Biochemist: The target is a PemK/MazF family toxin from *Pediococcus pentosaceus*, a type II toxin-antitoxin protein, and the binder is a nanobody. The site is chemically mixed: greasy valine and proline and a tyrosine ring lie close to charged arginine, lysine and glutamate, with polar threonines between them. What should a binder place against each part? Here are the two chains, each numbered sequentially from its first residue.

Target: MAEIKRGDIYYVRLKKTGNHIQEGVRPCLVIQNDKGNEHSPNTIVAPITTAIKNKLATHVRIPYGRAIRGTILCEAVVTISKNSILKNRKSDHLSEETMSKVDEALKISVGL

Starting nanobody: EVQLVESGGGLVQAGGSLRLSCVASGITISKTLLAWYRQPPGNERDWVATIEPDIRFYADSVKGRFTVSRDNAKNTLYLQMNSLEPEDTATYYCWDDDKDIWGQGTLVTVSS

The two are predicted to dock like this:
């Protein structure tokens, strides 16, 4: 597995966690800091969906033209094992501009 | 109304093959993330396979035996199941991520 970095998008097999995200495979954005990504068998991700839903301040739309399409759900962050990342899927990596919006959405999610 | 309808289930002997179909109406499946799940008798629903326009993912237990595909002209998702084993006995469901909807399920029984 190539090194996992904050801002990368991978397909992840998610377990049922009570956060309404269905068990199965979906694209997810890595949001854990890179020191944690280097040293831990786990990482933290926000799932991505193409479903059209009521807008929340914790939602960040991926700009058109990217390899991965959809909306990042910063209210639905989950810790996963790196073993849940599927190796045969091309990842994307979000721009600093988009990650700045993710940072703000994450702050809202956790009450900062 | 958006609807998914599975068919093609039945009784088959171990080592046999079945092809399941999931016909979609009210949505265009060519752009969505779609998946097959199965629920063995008395157990929770398990993920089987996921298809996107460009890539497919499979659970380890079915890899090499099952193939997911779609026919955009017929708006239909397929699951080709080969080398069936008694452990594959379950009700199989298709699921659409975009609308978060399920089909009614089709029962597959694999006898030894």
């Amino acid at each position: 597995m190539a090194e996992i970095k904050r801002g990368d998008i991978y397909y992840v097999r998610l377990k049922k966690t009570g956060n309404h995200i269905q068990e199965g495979v979906r694209p997810c954005l890595v949001i854990q800091n890179d020191k944690g990504n280097e040293h831990s068998p786990n990482t933290i991700v926000a799932p991505i969906t193409t479903a059209i839903k009521n807008k929340l301040a914790t939602h960040v739309r991926i700009p058109y033209g990217r390899a991965i399409r959809g909306t990042i759900l910063c209210e639905a962050v989950v810790t996963i094992s790196k073993n849940s990342i599927l190796k045969n899927r091309k990842s994307d990596h979000l721009s600093e501009e988009t990650m700045s919006k993710v940072d703000e959405a994450l702050k809202i999610s956790v009450g900062l | 109304e958006v609807q998914l309808v599975e068919s093609g289930g039945g009784l088959v002997q171990a080592g046999g093959s079945l092809r399941l179909s999931c016909v979609a109406s009210g949505i265009t499946i060519s752009k969505t993330l779609l998946a097959w799940y199965r629920q063995p008798p008395g157990n929770e629903r398990d993920w089987v396979a996921t298809i996107e326009p460009d890539i497919r993912f499979y659970a380890d237990s079915v890899k090499g035996r099952f193939t997911v595909s779609r026919d955009n002209a017929k708006n239909t998702l397929y699951l080709q199941m080969n080398s069936l084993e008694p452990e594959d006995t379950a009700t199989y469901y298709c699921w659409d991520d975009d609308k978060d909807i399920w089909g009614q399920g089709t029962l597959v029984t694999v006898s030894s």

Structural biologist: One caution first: the structures and the effects of every mutation come from computation on modelled interfaces, and nothing here has been measured. In the starting model, CDR2 of the binder covers the target's Tyr11 and Val25, with Phe57 as its main greasy contact and Glu52 hydrogen-bonding to Tyr11. In CDR3, Asp97 forms a salt bridge with the target's Arg26. Framework residues Tyr37 and Trp47 lie over the stretch from Gln22 to Val25.

Biochemist: Start with I55L + D98P, one mutation in CDR2 and one in CDR3. What happens?

Structural biologist: The pair is predicted to be deleterious, so the starting design stays the current lead. Ile55 only grazes the target's Asn88, and Asp98 only grazes Thr50 and Ala51, so little contact is at stake. The variant has no reliably modelled pose. Proline's rigidity may disturb the CDR3 loop, but that is an inference.

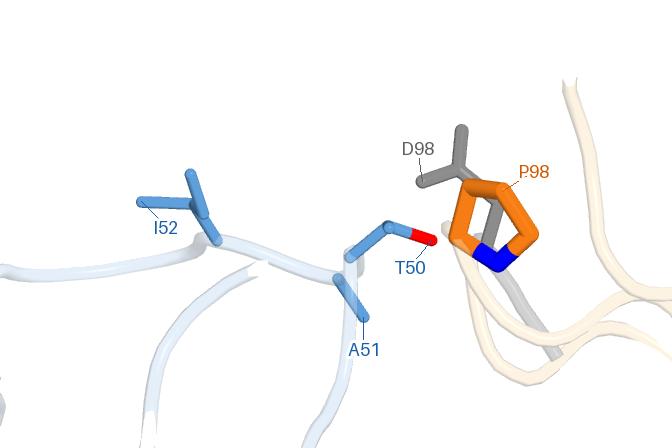
D98P, with the old side chain in gray, the new one in orange and the target's Thr50, Ala51 and Ile52 in blue. The close-ups each come from a single predicted structure, whose polar contacts are dashed; only those that persist from model to model count as bonds in the text.

Biochemist: And F57E + W95Y, again in CDR2 and CDR3?

Structural biologist: This variant is predicted to diminish binding severely, and the lead is unchanged. Phe57 lies against the target's Tyr11, Val25, Leu86 and Asn88, while Trp95 covers Gln22. The model cannot place the replacements with confidence. A likely reason is that glutamate brings a charge to a largely greasy contact, though the smaller ring at 95 may contribute.

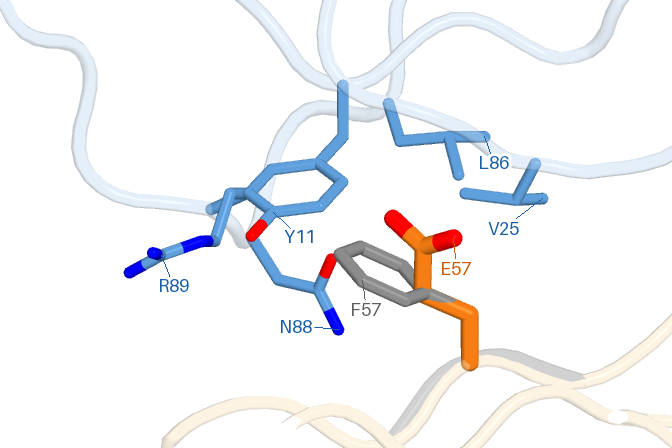
F57E, laid onto the earlier design's pose, near the target's Tyr11, Val25, Leu86, Asn88 and Arg89.

Biochemist: Now I55Y + D98A, still on the starting design.

Structural biologist: Binding is predicted to get a large boost, and this variant becomes the current lead. Tyr55 now rests on the target's Tyr11 and Lys87, where Ile55 had almost no contact. Ala98 sits against Thr50, and the neighboring Asp97 gains hydrogen bonds to that threonine's side chain and backbone. The tyrosine ring probably supplies useful contact surface, but the two mutations are not separated.

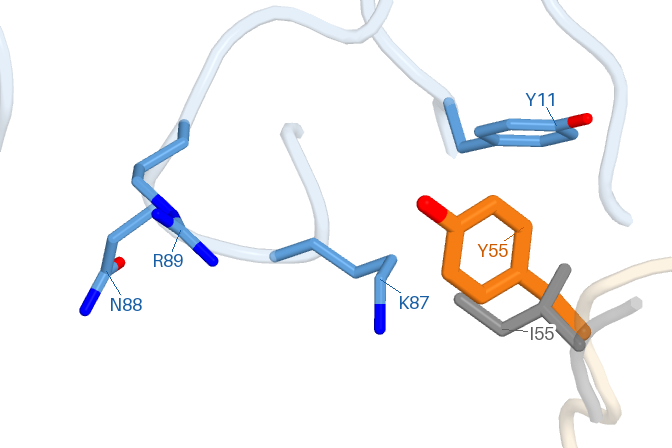
I55Y beside the target's Tyr11, Lys87, Asn88 and Arg89.

Biochemist: On that lead, what does Y55I + D97Y do?

Structural biologist: It is predicted to be highly deleterious and is not carried forward. Asp97 has been pairing with the target's Arg26 and hydrogen-bonding to Thr49 and Thr50. Tyrosine has no negative charge to keep the salt bridge, which is a plausible cause. Ile55 also gives up the ring over Tyr11 and Lys87, and the new pose is uncertain.

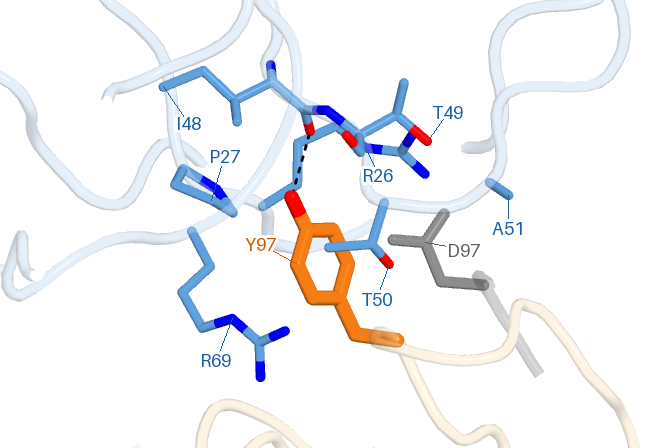
D97Y near the target's Arg26, Pro27, Ile48, Thr49, Thr50, Ala51 and Arg69.

Biochemist: L33E + D97S, in CDR1 and CDR3?

Structural biologist: Strongly deleterious, according to the prediction, so the lead stands. Leu33 rests on the target's Arg26, the same residue that Asp97 pairs with. Serine is polar but uncharged, so it cannot replace that salt bridge. The model gives no trustworthy placement for either new side chain, and the share due to Glu33 is unknown.

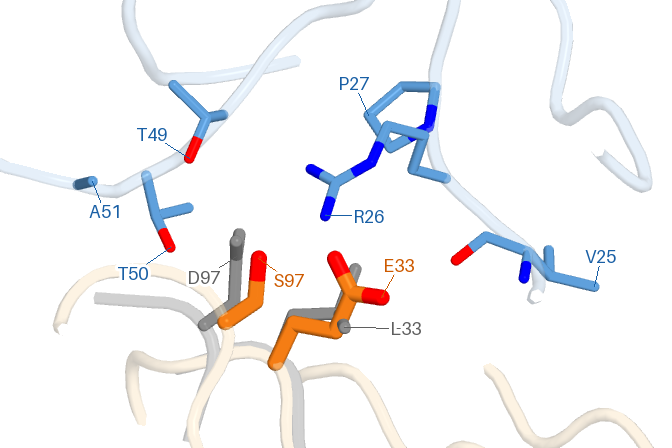
L33E + D97S, laid onto the earlier design's pose, with the target's Val25, Arg26, Pro27, Thr49, Thr50 and Ala51.

Biochemist: Then E52G + Y55W, both in CDR2.

Structural biologist: A large loss of binding is predicted, and the lead remains. Glu52 had touched the target's Tyr11 and hydrogen-bonded to it; Gly52 makes no steady contact. Trp55 still covers Tyr11 and reaches Val25, but no longer Lys87. The missing side chain at 52 may explain part of the loss, although the pair cannot assign it.

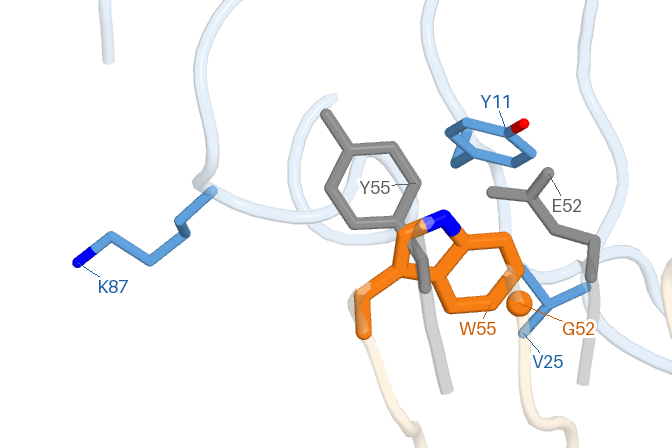
E52G + Y55W around the target's Tyr11, Val25 and Lys87.

Biochemist: What about D97Q + A98W, side by side in CDR3?

Structural biologist: That variant is predicted to be highly deleterious and is set aside. Asp97 holds Arg26 and both target threonines, Thr49 and Thr50, and Ala98 sits against Thr50. Glutamine is polar but lacks the charge for a salt bridge, while tryptophan is far bulkier than alanine. Either could be to blame, and the resulting pose is unclear.

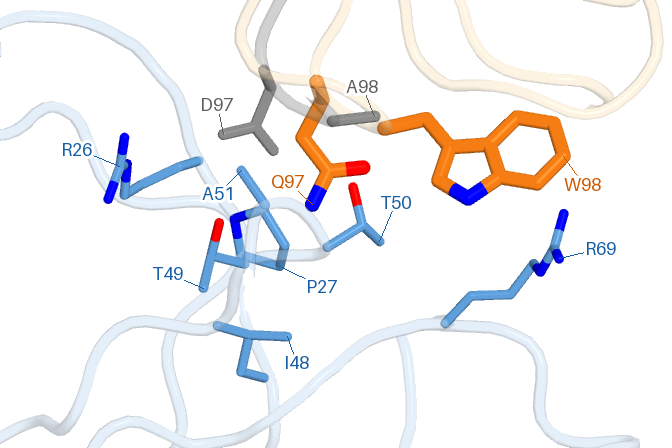
D97Q + A98W near the target's Arg26, Pro27, Ile48, Thr49, Thr50, Ala51 and Arg69.

Biochemist: K31R + F57I, in CDR1 and CDR2?

Structural biologist: The model predicts a heavy loss, so neither mutation is kept. Ile57 still meets the target's Tyr11 and Leu86 but loses Val25 and Lys87. Tyr37 also loses its contacts with Gln22 and the backbone of Glu23. New contacts from Leu33 to Pro27 and from Trp47 to Leu86 do not compensate. Isoleucine's smaller, non-aromatic surface is a reasonable suspect; residue 31 has only marginal contact either way.

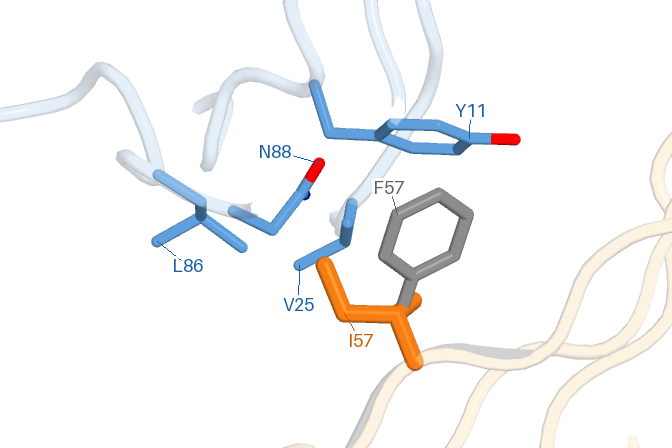
F57I, with the old binder laid onto the new pose, beside the target's Tyr11, Val25, Leu86 and Asn88.

Biochemist: And K31Y + D97F?

Structural biologist: Predicted to be strongly deleterious; the lead does not change. Lys31 only brushes the target's Arg69, whereas Asp97 is engaged with Arg26, Thr49 and Thr50. Phenylalanine can offer neither the charge nor the side-chain hydrogen bonds, which probably matters. No dependable pose shows what Tyr31 does.

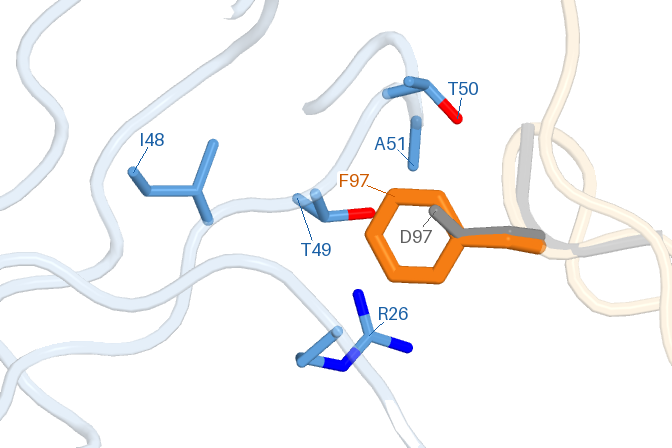
D97F, laid onto the earlier design's pose, near the target's Arg26, Ile48, Thr49, Thr50 and Ala51.

Biochemist: Next, K31G + P53R, in CDR1 and CDR2.

Structural biologist: This one is predicted to be beneficial, and it becomes the current lead. The contacts hardly say why: Gly31 still only brushes the target's Arg69, and Arg53 just reaches Ala67, where Pro53 had no steady contact. Neither mutation can be given the credit.

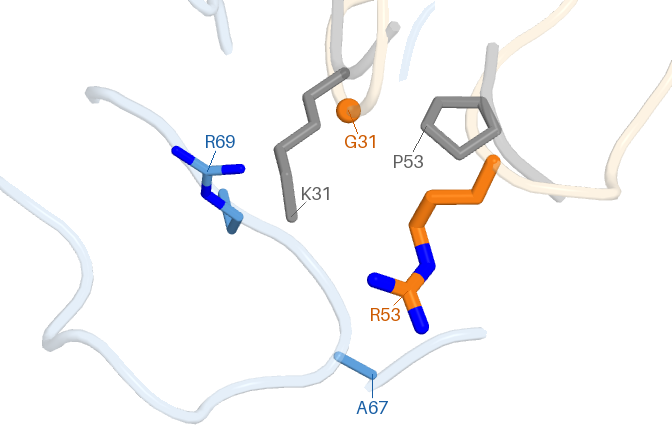
K31G + P53R with the target's Ala67 and Arg69.

Biochemist: On the new lead, Y55Q + D97E?

Structural biologist: Binding is predicted to diminish greatly, so the lead is retained. Surprisingly, Glu97 keeps the salt bridge with the target's Arg26 and the hydrogen bonds to Thr49 and Thr50. Gln55 still touches Tyr11, and Gly31 even gains a backbone hydrogen bond to Arg69. Elsewhere, Tyr37 loses its hydrogen bond to Gln22, and Trp47 loses contact with Glu23. Glutamine's lack of a ring may count, but these contacts do not fully explain so large a drop.

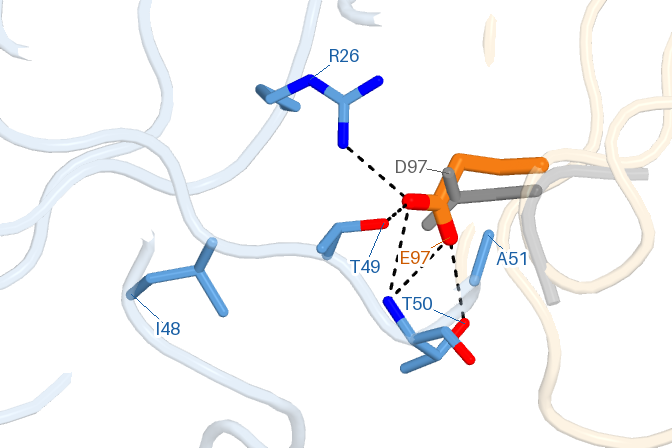
D97E beside the target's Arg26, Ile48, Thr49, Thr50 and Ala51.

Biochemist: T32S + E52L, in CDR1 and CDR2?

Structural biologist: The pair is predicted to boost binding, and it is carried forward as the current lead. Leu52 gives up the hydrogen bond that Glu52 made to the target's Tyr11, but it now lies against Tyr11, Pro27 and Thr50. Ser32 merely grazes Thr50, while the backbone of Leu33 gains a hydrogen bond to it. Leucine's nonpolar surface seems well matched to Pro27 and the tyrosine ring, though the two mutations arrive together.

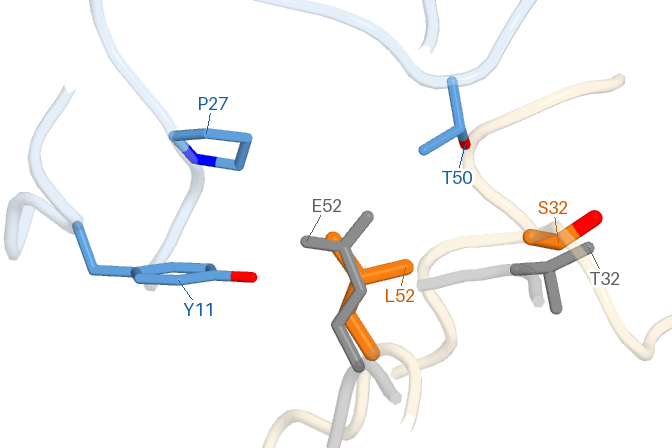
T32S + E52L near the target's Tyr11, Pro27 and Thr50.

Biochemist: Now L33I + T50M, again in CDR1 and CDR2.

Structural biologist: Predicted to be deleterious, so the lead stays as it is. Ile33 keeps the same contacts with the target's Arg26 and Thr50. The binder's Met50 actually gains contact with Tyr11 and Val25, where its Thr50 only grazed Val25. Tyr37 no longer rests on Gln22, but the contacts leave the result largely unexplained.

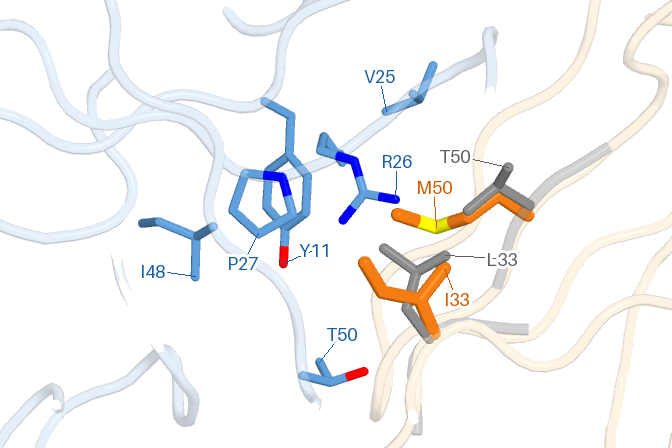
L33I + T50M around the target's Tyr11, Val25, Arg26, Pro27, Ile48 and Thr50.

Biochemist: L33Y + L52F?

Structural biologist: The prediction is a severe loss, and neither mutation is kept. Leu33 touches the target's Arg26 and Thr50; Leu52 covers Tyr11, Pro27 and Thr50. Both replacements are larger and aromatic, so crowding is possible, but with no reliable pose it remains a guess.

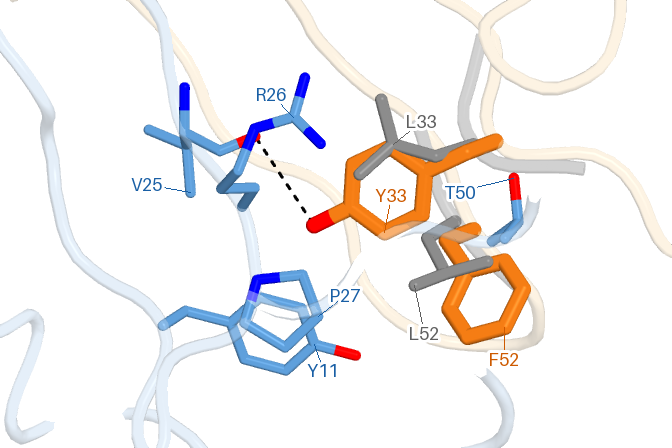
L33Y + L52F near the target's Tyr11, Val25, Arg26, Pro27 and Thr50.

Biochemist: S32D + D97S, in CDR1 and CDR3?

Structural biologist: It is predicted to be highly deleterious, leaving the lead in place. The pair adds a negative charge at 32 and removes one at 97. Ser32 had little contact to lose, so losing Asp97's salt bridge with the target's Arg26 is the likelier cause. The model does not settle on a pose that would confirm it.

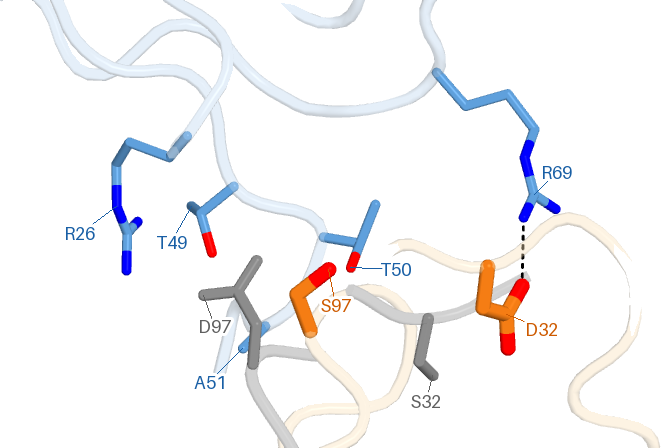
S32D + D97S beside the target's Arg26, Thr49, Thr50, Ala51 and Arg69.

Biochemist: Finally, S32V + D97T.

Structural biologist: Again, a large loss is predicted, and the lead is unchanged. Threonine can still hydrogen-bond, but it has no charge to pair with the target's Arg26, which may be the main problem. Val32 replaces a residue that only grazes Thr50. Its own effect is not isolated, and the pose is uncertain.

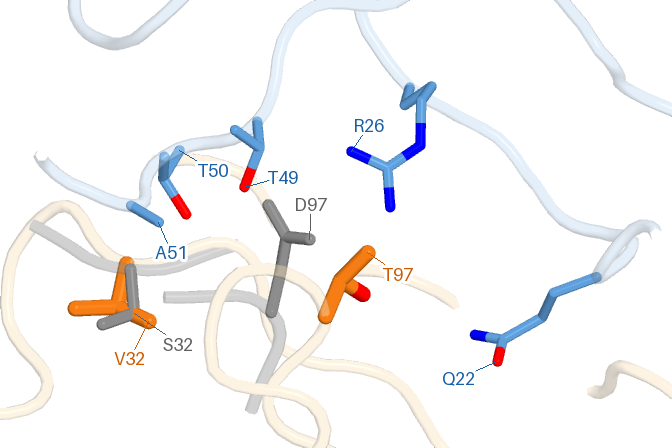
S32V + D97T, laid onto the earlier design's pose, near the target's Gln22, Arg26, Thr49, Thr50 and Ala51.

Biochemist: So which design finishes best?

Structural biologist: The one carrying I55Y, D98A, K31G, P53R, T32S and E52L together. It is predicted to bind far better than the start, with a confidently modelled interface.

Final nanobody: EVQLVESGGGLVQAGGSLRLSCVASGITISGSLLAWYRQPPGNERDWVATILRDYRFYADSVKGRFTVSRDNAKNTLYLQMNSLEPEDTATYYCWDDAKDIWGQGTLVTVSS

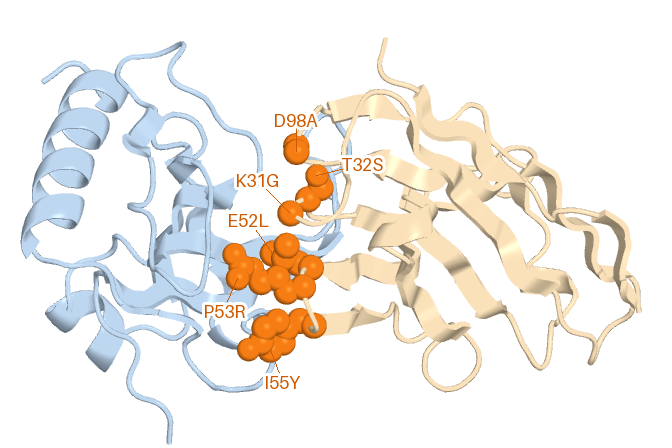
The whole final complex, with the target in pale blue, the binder in pale orange and the side chains that differ from the start as orange spheres.

Biochemist: What does this target want from a binder?

Structural biologist: The predictions favor an acid at 97, specifically aspartate, facing the target's Arg26, Thr49 and Thr50. Every variant that replaces it does much worse, even with glutamate, although each also carries a second mutation.

In CDR2, they favor greasy and aromatic side chains over the target's Tyr11 and its neighbors: leucine at 52, tyrosine at 55 and phenylalanine at 57. Avoid glycine at 52 and a charge at 57. Extra bulk is no safe bet, since tryptophan at 55 and phenylalanine at 52 both appear in losing pairs.

Leucine at 33 and a small alanine at 98 suit the ground near the target's Thr50; proline and tryptophan at 98 occur only in variants that lose. In the framework, Tyr37 and Trp47 cover the stretch from Gln22 to Val25, and Glu44 and Asp46 pair with Lys16. Those four were never varied, so keeping them is the cautious choice.

Glycine at 31, serine at 32 and arginine at 53 belong to the best design, but they touch little, and their separate value is unknown. The broader lesson is that new contact alone does not guarantee a gain: methionine at 50 adds contact in a variant that is still predicted to be worse.